Nanobody mutations against a HEPN domain-containing protein

Target, a HEPN domain-containing protein: MSVTSNQILDTARLCLSENIESGFRSAISRAYYSMLHESISSLTAIPHFTHEHHKNTVGYMSTPSECKSEPYPTNTLKSLAFVLRQWRDARNEADYDLTNVTVSKEMGQDAIEAAELYFERWEQLKSARAS

Starting nanobody, numbered sequentially along the chain: QVQLVESGGGLVQAGGSLKVSCAASGRTSDISSYAWFRQAPGKEREFVSGIDHRDSTYYADSVKGRFTISRDNTKNTVSLQMDSLKPEDTAVYYCAAGMVTRYLMRDSKYWLYWGQGTQVTVSS

This is the structural model for those sequences.
């Protein structure tokens, strides 16, 4: 393994520390991708997607009939999918709207805190599975 | 699943006070934050107040200094103390819950769980 999801989150923290708006935007983007990859690495039966990884990962986690073979409660996976979609939308804004959206350091810090909370929830789920 | 049930709404005169509460039940381990939204007739649902996973509190400008949000994690409840009420505060008040952080909490589309609402009416 070359890079972990937590190392992607470390890059978000570095981007935030640049103290310029492009750094804050990059922090949101890296925080989102850290959450996406933590989800993919934590799921045990997710199909191999050939395209649209963002949409298909959220769709899988939010659909009980698809994710019921996972060792995690389906309602909790749906809740996590909702969080992932929240930050996918925020990442889309940060990456693509350079003219009508202004991104503050506080917004970038919030994305990092959301990712930290998201990782903590996954850790709880993985620990409960081991029981 | 999570279920949210609001209580404490009613009729009060302008300048009065009212407290609304919201009890969460079910899989409450999926909740880190709560918010109150309100919707007046003919208007869109708007953010009133929120409390995040660190118990930091946030308020819409229109209610700041008059309303106080609090939570009790042992009872899975969130409350909104509303003081110095004005007729413009008349609305259905909705409890929301989820894993929502400060930047996103003001937008109703980011909240997964919702109560059915409680009516607050402020007469002049």
């Amino acid at each position: 393994m070359s890079v972990t999801s937590n190392q992607i989150l470390d890059t978000a923290r570095l981007c935030l520390s640049e103290n310029i708006e492009s750094g804050f935007r990059s922090a949101i983007s890296r925080a989102y991708y850290s959450m996406l990859h933590e989800s993919i690495s934590s799921l045990t039966a997710i199909p191999h997607f050939t395209h649209e990884h963002h949409k298909n990962t959220v769709g899988y986690m939010s659909t009980p009939s698809e994710c019921k073979s996972e060792p995690y409660p389906t309602n909790t996976l749906k809740s996590l999918a909702f969080v992932l979609r929240q930050w996918r939308d925020a990442r889309n804004e940060a990456d693509y709207d350079l003219t009508n959206v202004t991104v503050s350091k506080e917004m970038g810090q919030d994305a990092i805190e959301a990712a930290e909370l998201y990782f903590e929830r996954w850790e709880q789920l993985k620990s409960a599975r081991a029981s | 699943q999570v279920q949210l049930v609001e209580s404490g709404g009613g009729l009060v005169q302008a300048g009065g006070s009212l407290k609304v509460s919201c009890a969460a039940s079910g899989r409450t381990s999926d909740i880190s934050s709560y918010a109150w939204f309100r919707q007046a007739p003919g208007k869109e649902r708007e953010f009133v107040s929120g409390i995040d996973h660190r118990d930091s509190t946030y308020y819409a400008d229109s209610v700041k200094g008059r309303f106080t949000i609090s939570r009790d994690n042992t009872k899975n409840t969130v409350s909104l103390q509303m003081d110095s009420l004005k007729p413009e505060d008349t609305a259905v008040y909705y409890c929301a819950a989820g894993m929502v952080t400060r930047y996103l909490m003001r937008d109703s589309k980011y909240w997964l769980y919702w109560g059915q609402g409680t009516q607050v009416t402020v007469s002049s």

Every structure and every effect on binding described here is computed, not measured.

1. The first variant mutates the binder's CDR3: R to K at position 102, L to W at 112 and Y to H at 113. R102 makes a backbone hydrogen bond to target D110, L112 rests against target S79 and F82, and Y113 grazes target N75 and S79. If these mutations are introduced, the predicted verdict for binding is severe impairment. No reliable pose emerges, so contacts cannot explain the loss. The starting nanobody remains the parent sequence.

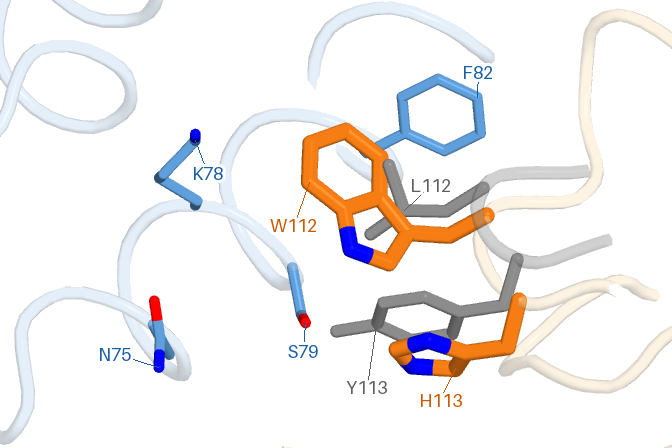
L to W at 112 and Y to H at 113, with old side chains gray, new ones orange, and target N75, K78, S79 and F82 blue. Here and below, any dashes link polar atoms that lie close in one sampled model; only those that persist from model to model count as bonds in the text.

2. R to N at position 54 replaces a CDR2 arginine that forms a salt bridge with target E113. Status: predicted affinity diminished versus the parent sequence. N54 has no lasting contact, which suggests that this acidic site favors a long, positively charged partner. R54 stays.

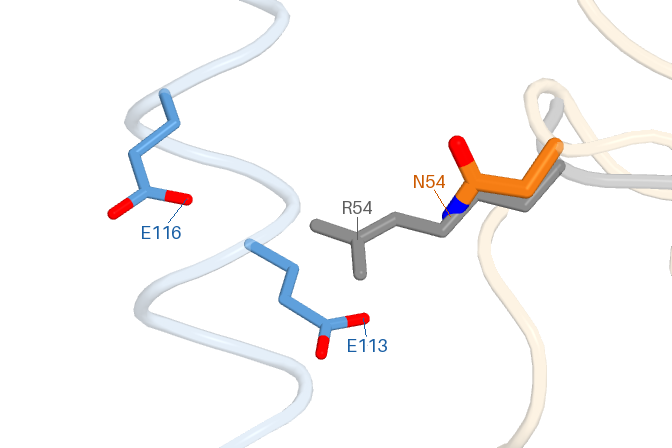
R to N at 54, near target E113 and E116.

3. S to G at position 32 removes a CDR1 side chain that only brushes target L117. My read of the prediction: probably a loss in affinity. G32 makes no steady contact, binder S29 loses its hydrogen bond to target R121, and binder M99 trades target L117 for S79. Glycine may loosen the loop and unsettle its neighbors. S32 stays.

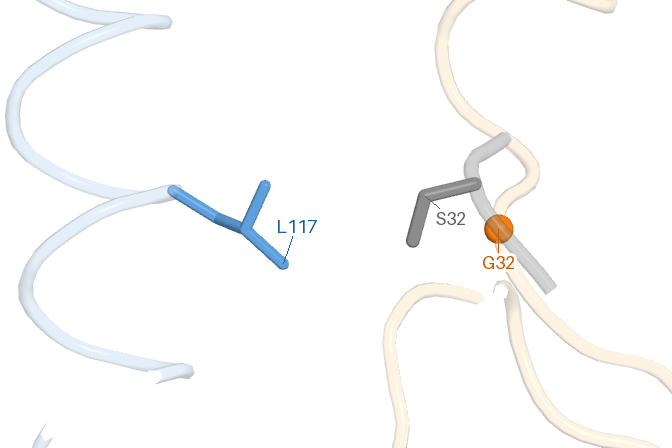
S to G at 32, near target L117.

4. Y to H at position 110 changes a CDR3 residue that lies against target Q86 and makes a backbone hydrogen bond to it. Introducing this mutation increases predicted affinity. H110 keeps the packing but not the bond, so the contacts do not explain the gain; perhaps a smaller ring fits more easily. H110 joins the parent sequence.

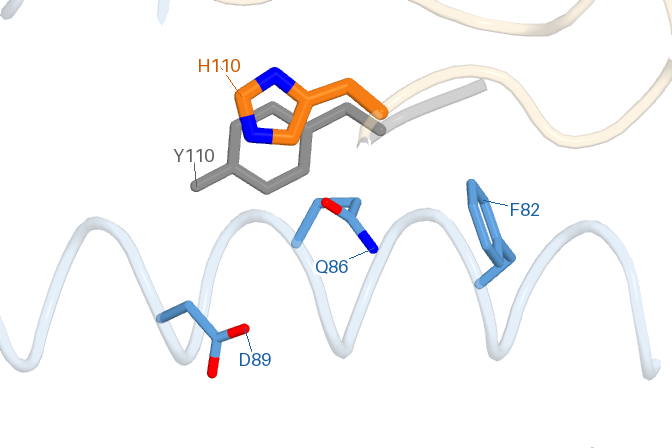
Y to H at 110, with target F82, Q86 and D89.

5. This variant spans all three CDRs: R to L at position 27, H to V at 53 and T to L at 101. R27 touches target P73, H53 touches target L117, and T101 hydrogen-bonds to target D110 while resting on A114. With these mutations, the modelled complex seems much more loosely bound. L27 shifts to target N75, V53 hardly reaches L117, and L101 meets target E113, A114 and L117 without the D110 bond. Binder R102 gains a salt bridge to D110, but binder M99 loses target L80 and L117. Placing leucine among acidic residues may be costly, though no mutation is isolated. None is kept.

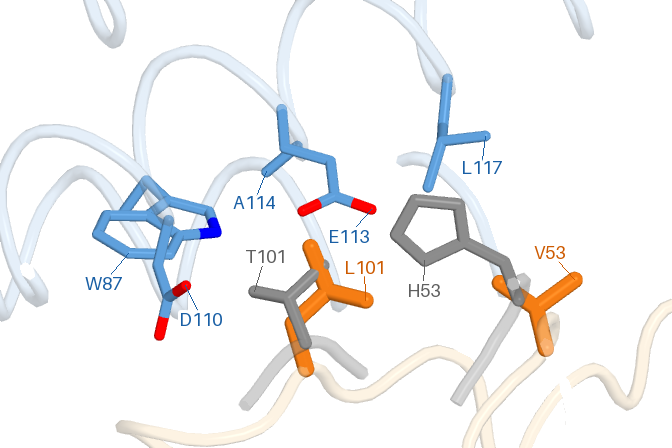
T to L at 101 and H to V at 53, with target D110, E113, A114 and L117.

6. R to K at position 102 now comes alone, at the residue whose backbone bonds to target D110. The variant is predicted to associate about as readily as the parent sequence. K102 preserves both that bond and the positive charge, likely explaining the tolerance and pointing to position 112 or 113 for the loss in variant 1. The parent sequence is unchanged.

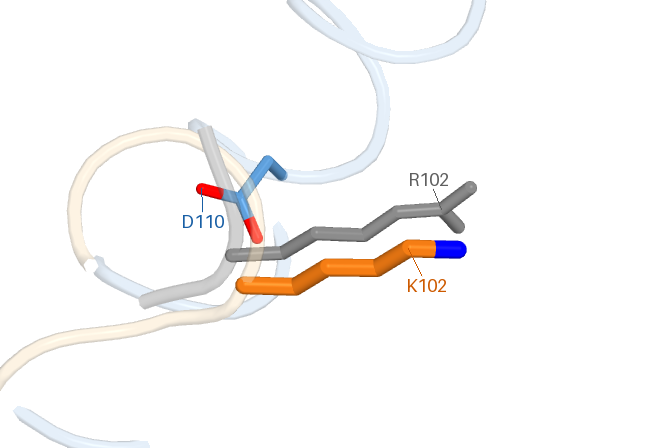
R to K at 102, beside target D110.

7. The mutations are R to W at position 27, R to K at 102 and L to E at 112. The old residues contact target P73, D110, and S79 and F82, respectively. If all three are introduced, the predicted verdict for binding is improvement. W27 covers target P73 and N75 and hydrogen-bonds to T76, while K102 keeps its backbone bond. E112 retains leucine's packing, and both it and binder Y113 now hydrogen-bond to target S79. Adding polar bonds without giving up packing plausibly helps, though credit cannot be divided. All three enter the parent sequence.

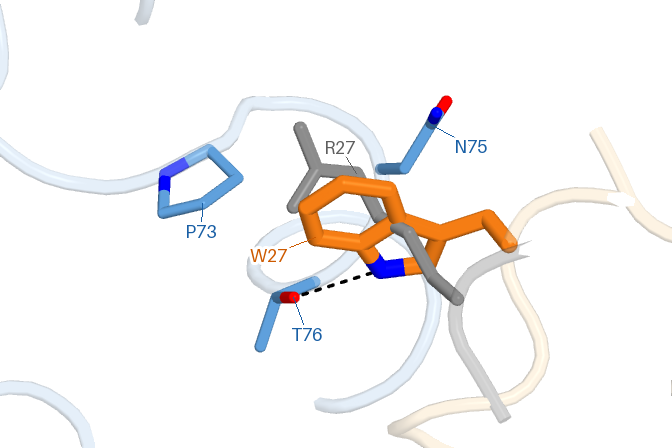
R to W at 27, with target P73, N75 and T76.

8. L to E at position 104 alters a CDR3 residue seated against target W87. Status: predicted affinity greatly diminished versus the parent sequence. E104 still touches W87 and adds a hydrogen bond to it, but binder M99 loses target V83 and binder K102 loses its bond to target D110. Burying a carboxylate near the acidic D110 probably costs more than one hydrogen bond repays. L104 stays.

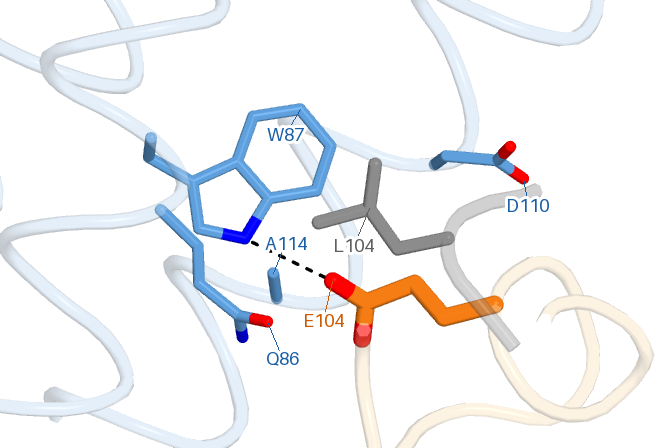
L to E at 104, with target Q86, W87, D110 and A114.

9. This variant combines S to K at position 32, M to L at 99 and K to N at 109. M99 in CDR3 nestles among target L80, V83, L117 and R121; S32 skims target L117, and K109 skims target F82 and Q86. My read of the prediction: probably a large loss in affinity. L99 retains only V83, K32 has no stable contact, and N109 just reaches F82. Branched leucine may lack methionine's flexible reach, although the other mutations could contribute. The parent sequence stands.

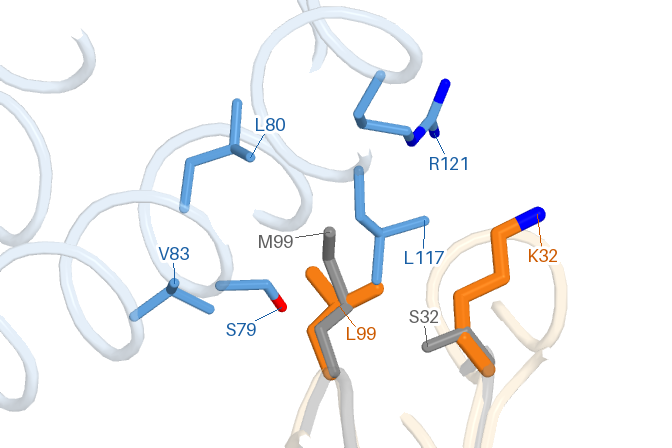
M to L at 99 and S to K at 32, with target L80, V83, L117 and R121.

10. Next come M to V at position 99, K to H at 102 and W to I at 111. M99 fills the largely hydrophobic patch just described, K102 bonds to target D110, and W111 lightly touches target F82. Introducing these mutations sharply decreases predicted affinity. There is no dependable pose to interpret, though a short valine would plausibly leave the patch underfilled. None is kept.

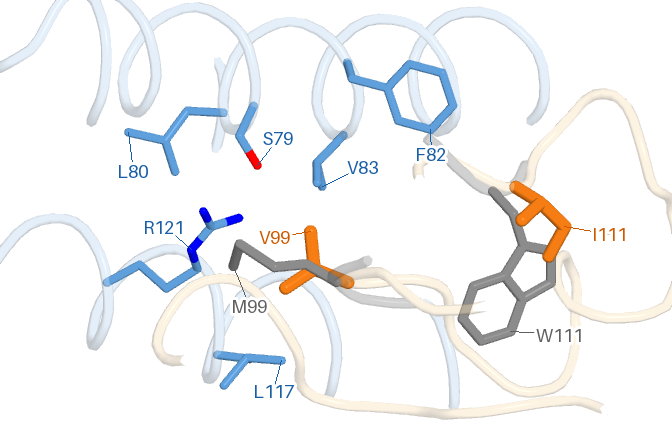
M to V at 99 and W to I at 111, with target L80, F82, V83 and L117.

11. The mutations are D to T at position 30, K to R at 109 and Y to W at 113. D30 in CDR1 contacts target T76 and S79, hydrogen-bonds to T76 and forms a salt bridge with target R121. K109 grazes target F82 and Q86, and Y113 bonds to S79. With these changes, the modelled complex seems far more loosely bound. T30 keeps the packing but neither polar interaction, R109 behaves like the lysine, and W113 merely brushes S79. The missing charge pair is a likely contributor, though not isolated. The parent sequence stands.

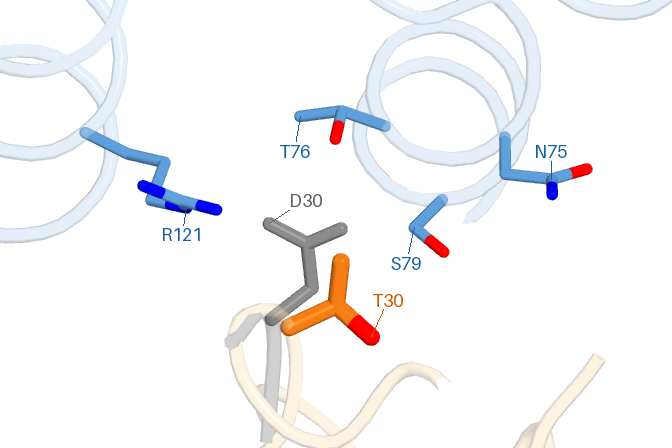
D to T at 30, with target T76, S79 and R121.

12. This variant carries S to A at position 32, Y to W at 103 and Y to N at 113. Y103 in CDR3 lies across target E106, M107 and D110, with a backbone bond to D110; S32 skims target L117, and Y113 bonds to target S79. The variant is predicted to associate less readily than the parent sequence. A32 now rests on L117 and W103 adds a bond to the E106 backbone, but N113 disengages and binder E112 stops packing against S79. The weaker hold there, or the bulk at 103, may outweigh the additions. None is kept.

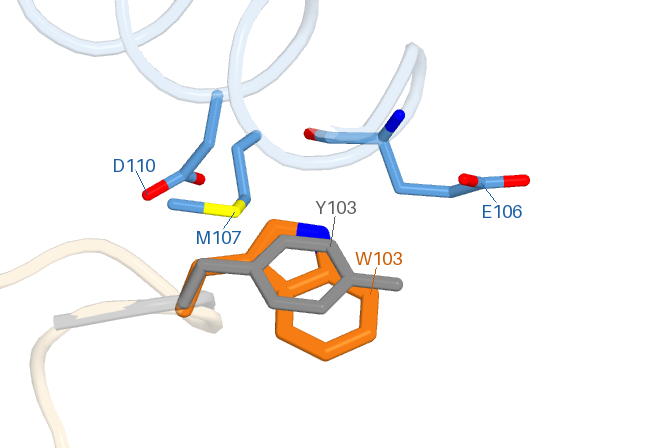
Y to W at 103, with target E106, M107 and D110.

13. CDR3 receives K to H at position 102, Y to H at 103 and H to S at 110. K102 and Y103 make backbone bonds to target D110, Y103 also covers target E106 and M107, and binder H110 rests on target Q86. If these are introduced, the predicted verdict for binding is impairment. Both backbone bonds survive, but H103 loses E106 and S110 only grazes target F82 and Q86, although binder K109 gains a backbone bond to Q86. Thinner packing or the lost charge at 102 could be responsible. The parent sequence stands.

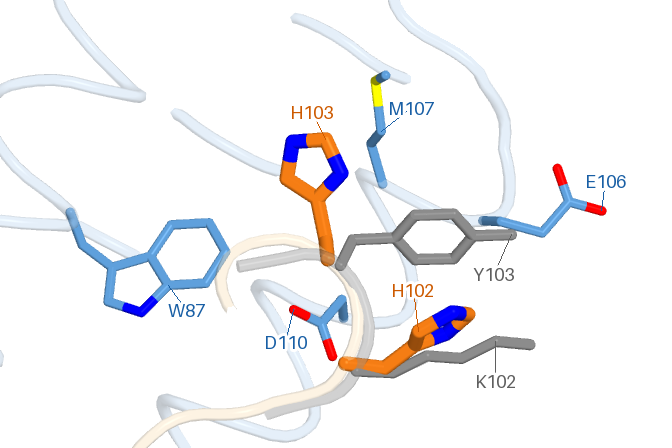
Y to H at 103 and K to H at 102, with target W87, E106, M107 and D110.

14. The mutations are W to L at position 27, S to D at 29 and T to R at 101. W27 engages target P73, N75 and T76, S29 scarcely reaches target R121, and T101 contacts target D110 and A114. Status: predicted affinity greatly diminished versus the parent sequence. R101 forms salt bridges with target D110 and E113, yet L27 and D29 make no steady contact, binder D30 loses target T76, and binder H53 loses target L117. The new charge pairs apparently cannot offset a loosened CDR1, and arginine's bulk may itself displace the binder. None is kept.

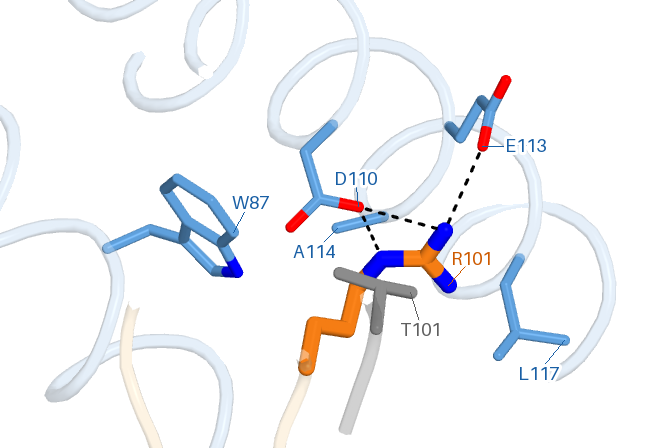
T to R at 101, with target D110, E113, A114 and L117.

15. Y to L at position 113 replaces the tyrosine that hydrogen-bonds to target S79. My read of the prediction: probably no real difference in affinity. L113 has no lasting contact, while binder Y103 swaps target E106 for W87 and binder H110 swaps packing for a hydrogen bond at target Q86. The tyrosine's bond thus seems dispensable, and its loss alone is unlikely to explain variants 11 and 12. Y113 stays.

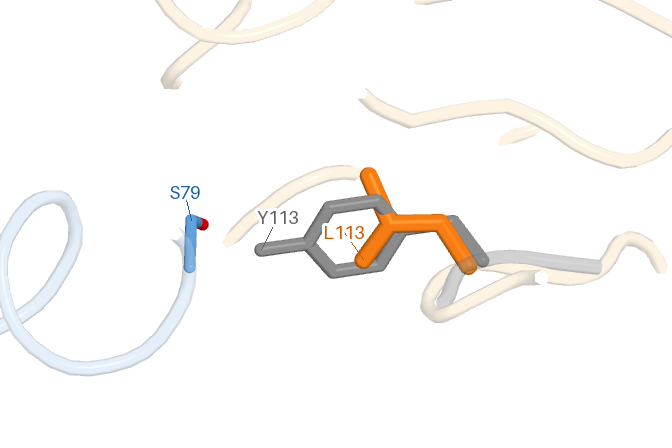
Y to L at 113, near target S79.

16. This variant has W to R at position 27, S to G at 108 and H to Y at 110. W27 engages target P73, N75 and T76, S108 has no steady contact, and H110 touches target Q86. Introducing these mutations decreases predicted affinity. R27 holds only P73, G108 remains unengaged, and Y110 regains its backbone bond to Q86. Two of the mutations undo changes from variants 4 and 7, which probably accounts for the loss. The parent sequence stands.

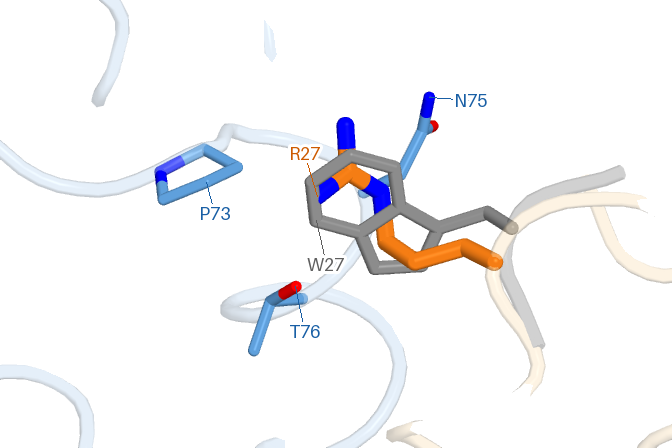
W to R at 27, with target P73, N75 and T76.

17. The mutations are S to N at position 32, Y to T at 103 and H to T at 110. S32 brushes target L117, Y103 spans target E106, M107 and D110, and H110 rests on target Q86. With these changes, the modelled complex seems more tightly bound. T103 keeps the tyrosine's contacts and adds a second hydrogen bond to D110; N32 has no stable contact, and T110 only skims target F82 and Q86. Binder H53 gains a bond to target E113, binder K102 reaches E106, and binder M99 trades L117 for target S79. A closer fit along the acidic helix may explain the gain, but no single mutation can claim it. All three enter the parent sequence.

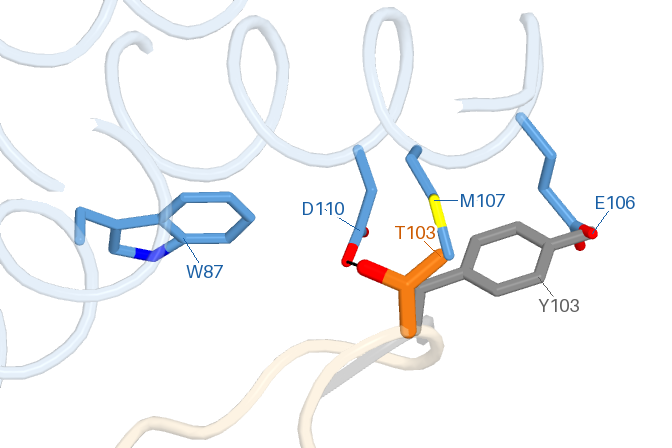
Y to T at 103, with target W87, E106, M107 and D110.

18. This variant combines S to N at position 29, D to L at 30 and R to H at 54. S29 grazes target R121, D30 bonds to target T76 and pairs with R121, and R54 pairs with target E113. The variant is predicted to associate less readily than the parent sequence. N29 makes a backbone bond to R121, L30 only rests against target T76 and S79, H54 hydrogen-bonds to E113, and binder W27 loses target N75. Giving up two salt bridges is the likely cost, consistent with variants 2 and 11. None is kept.

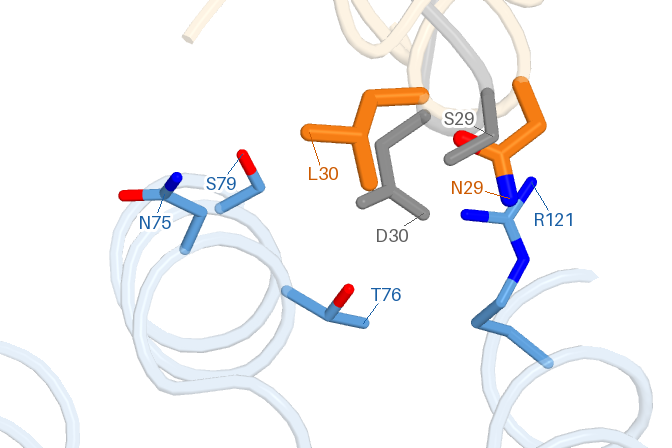
D to L at 30 and S to N at 29, with target N75, T76, S79 and R121.

The best design is variant 17, predicted to bind far better than the starting nanobody. It differs from the start by carrying W27, N32, K102, T103, T110 and E112.

Final sequence: QVQLVESGGGLVQAGGSLKVSCAASGWTSDINSYAWFRQAPGKEREFVSGIDHRDSTYYADSVKGRFTISRDNTKNTVSLQMDSLKPEDTAVYYCAAGMVTKTLMRDSKTWEYWGQGTQVTVSS

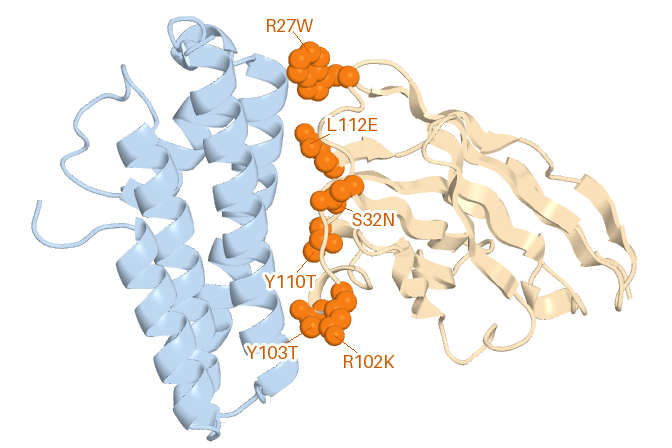
The whole final complex, with the target pale blue, the binder pale orange and side chains that differ from the start as orange spheres.

The predictions favor a binder with a hydrophobic center and matched polar groups around it. In the center, flexible M99 lies against target S79, L80 and V83, and nonpolar L104 against target W87. Along the target's acidic helix, the preference is for small hydroxyl side chains at binder 101 and 103, both bonding to target D110, and positive charges at 54 and 102, which form salt bridges with target E113 and E106 in the final model. Binder H53 adds a hydrogen bond to E113 and packing against target L117.

On the other side, the predictions favor tryptophan at 27 over target P73, N75 and T76, aspartate at 30 facing target T76 and R121, and glutamate at 112 bonding to target S79 while resting on F82. Binder position 110 does better with histidine or threonine than with tyrosine, and 113 tolerates leucine. Many of these preferences are inferred from mutations made together.

The predictions disfavor a negative charge at 104, glycine at 32 and loss of the salt bridge at 54, each tested alone. Combined variants also argue against branched residues at 99, bulky ones at 101 and neutral ones at 30. An added hydrogen bond or salt bridge is no guarantee of better predicted binding, especially when existing contacts are lost along the way.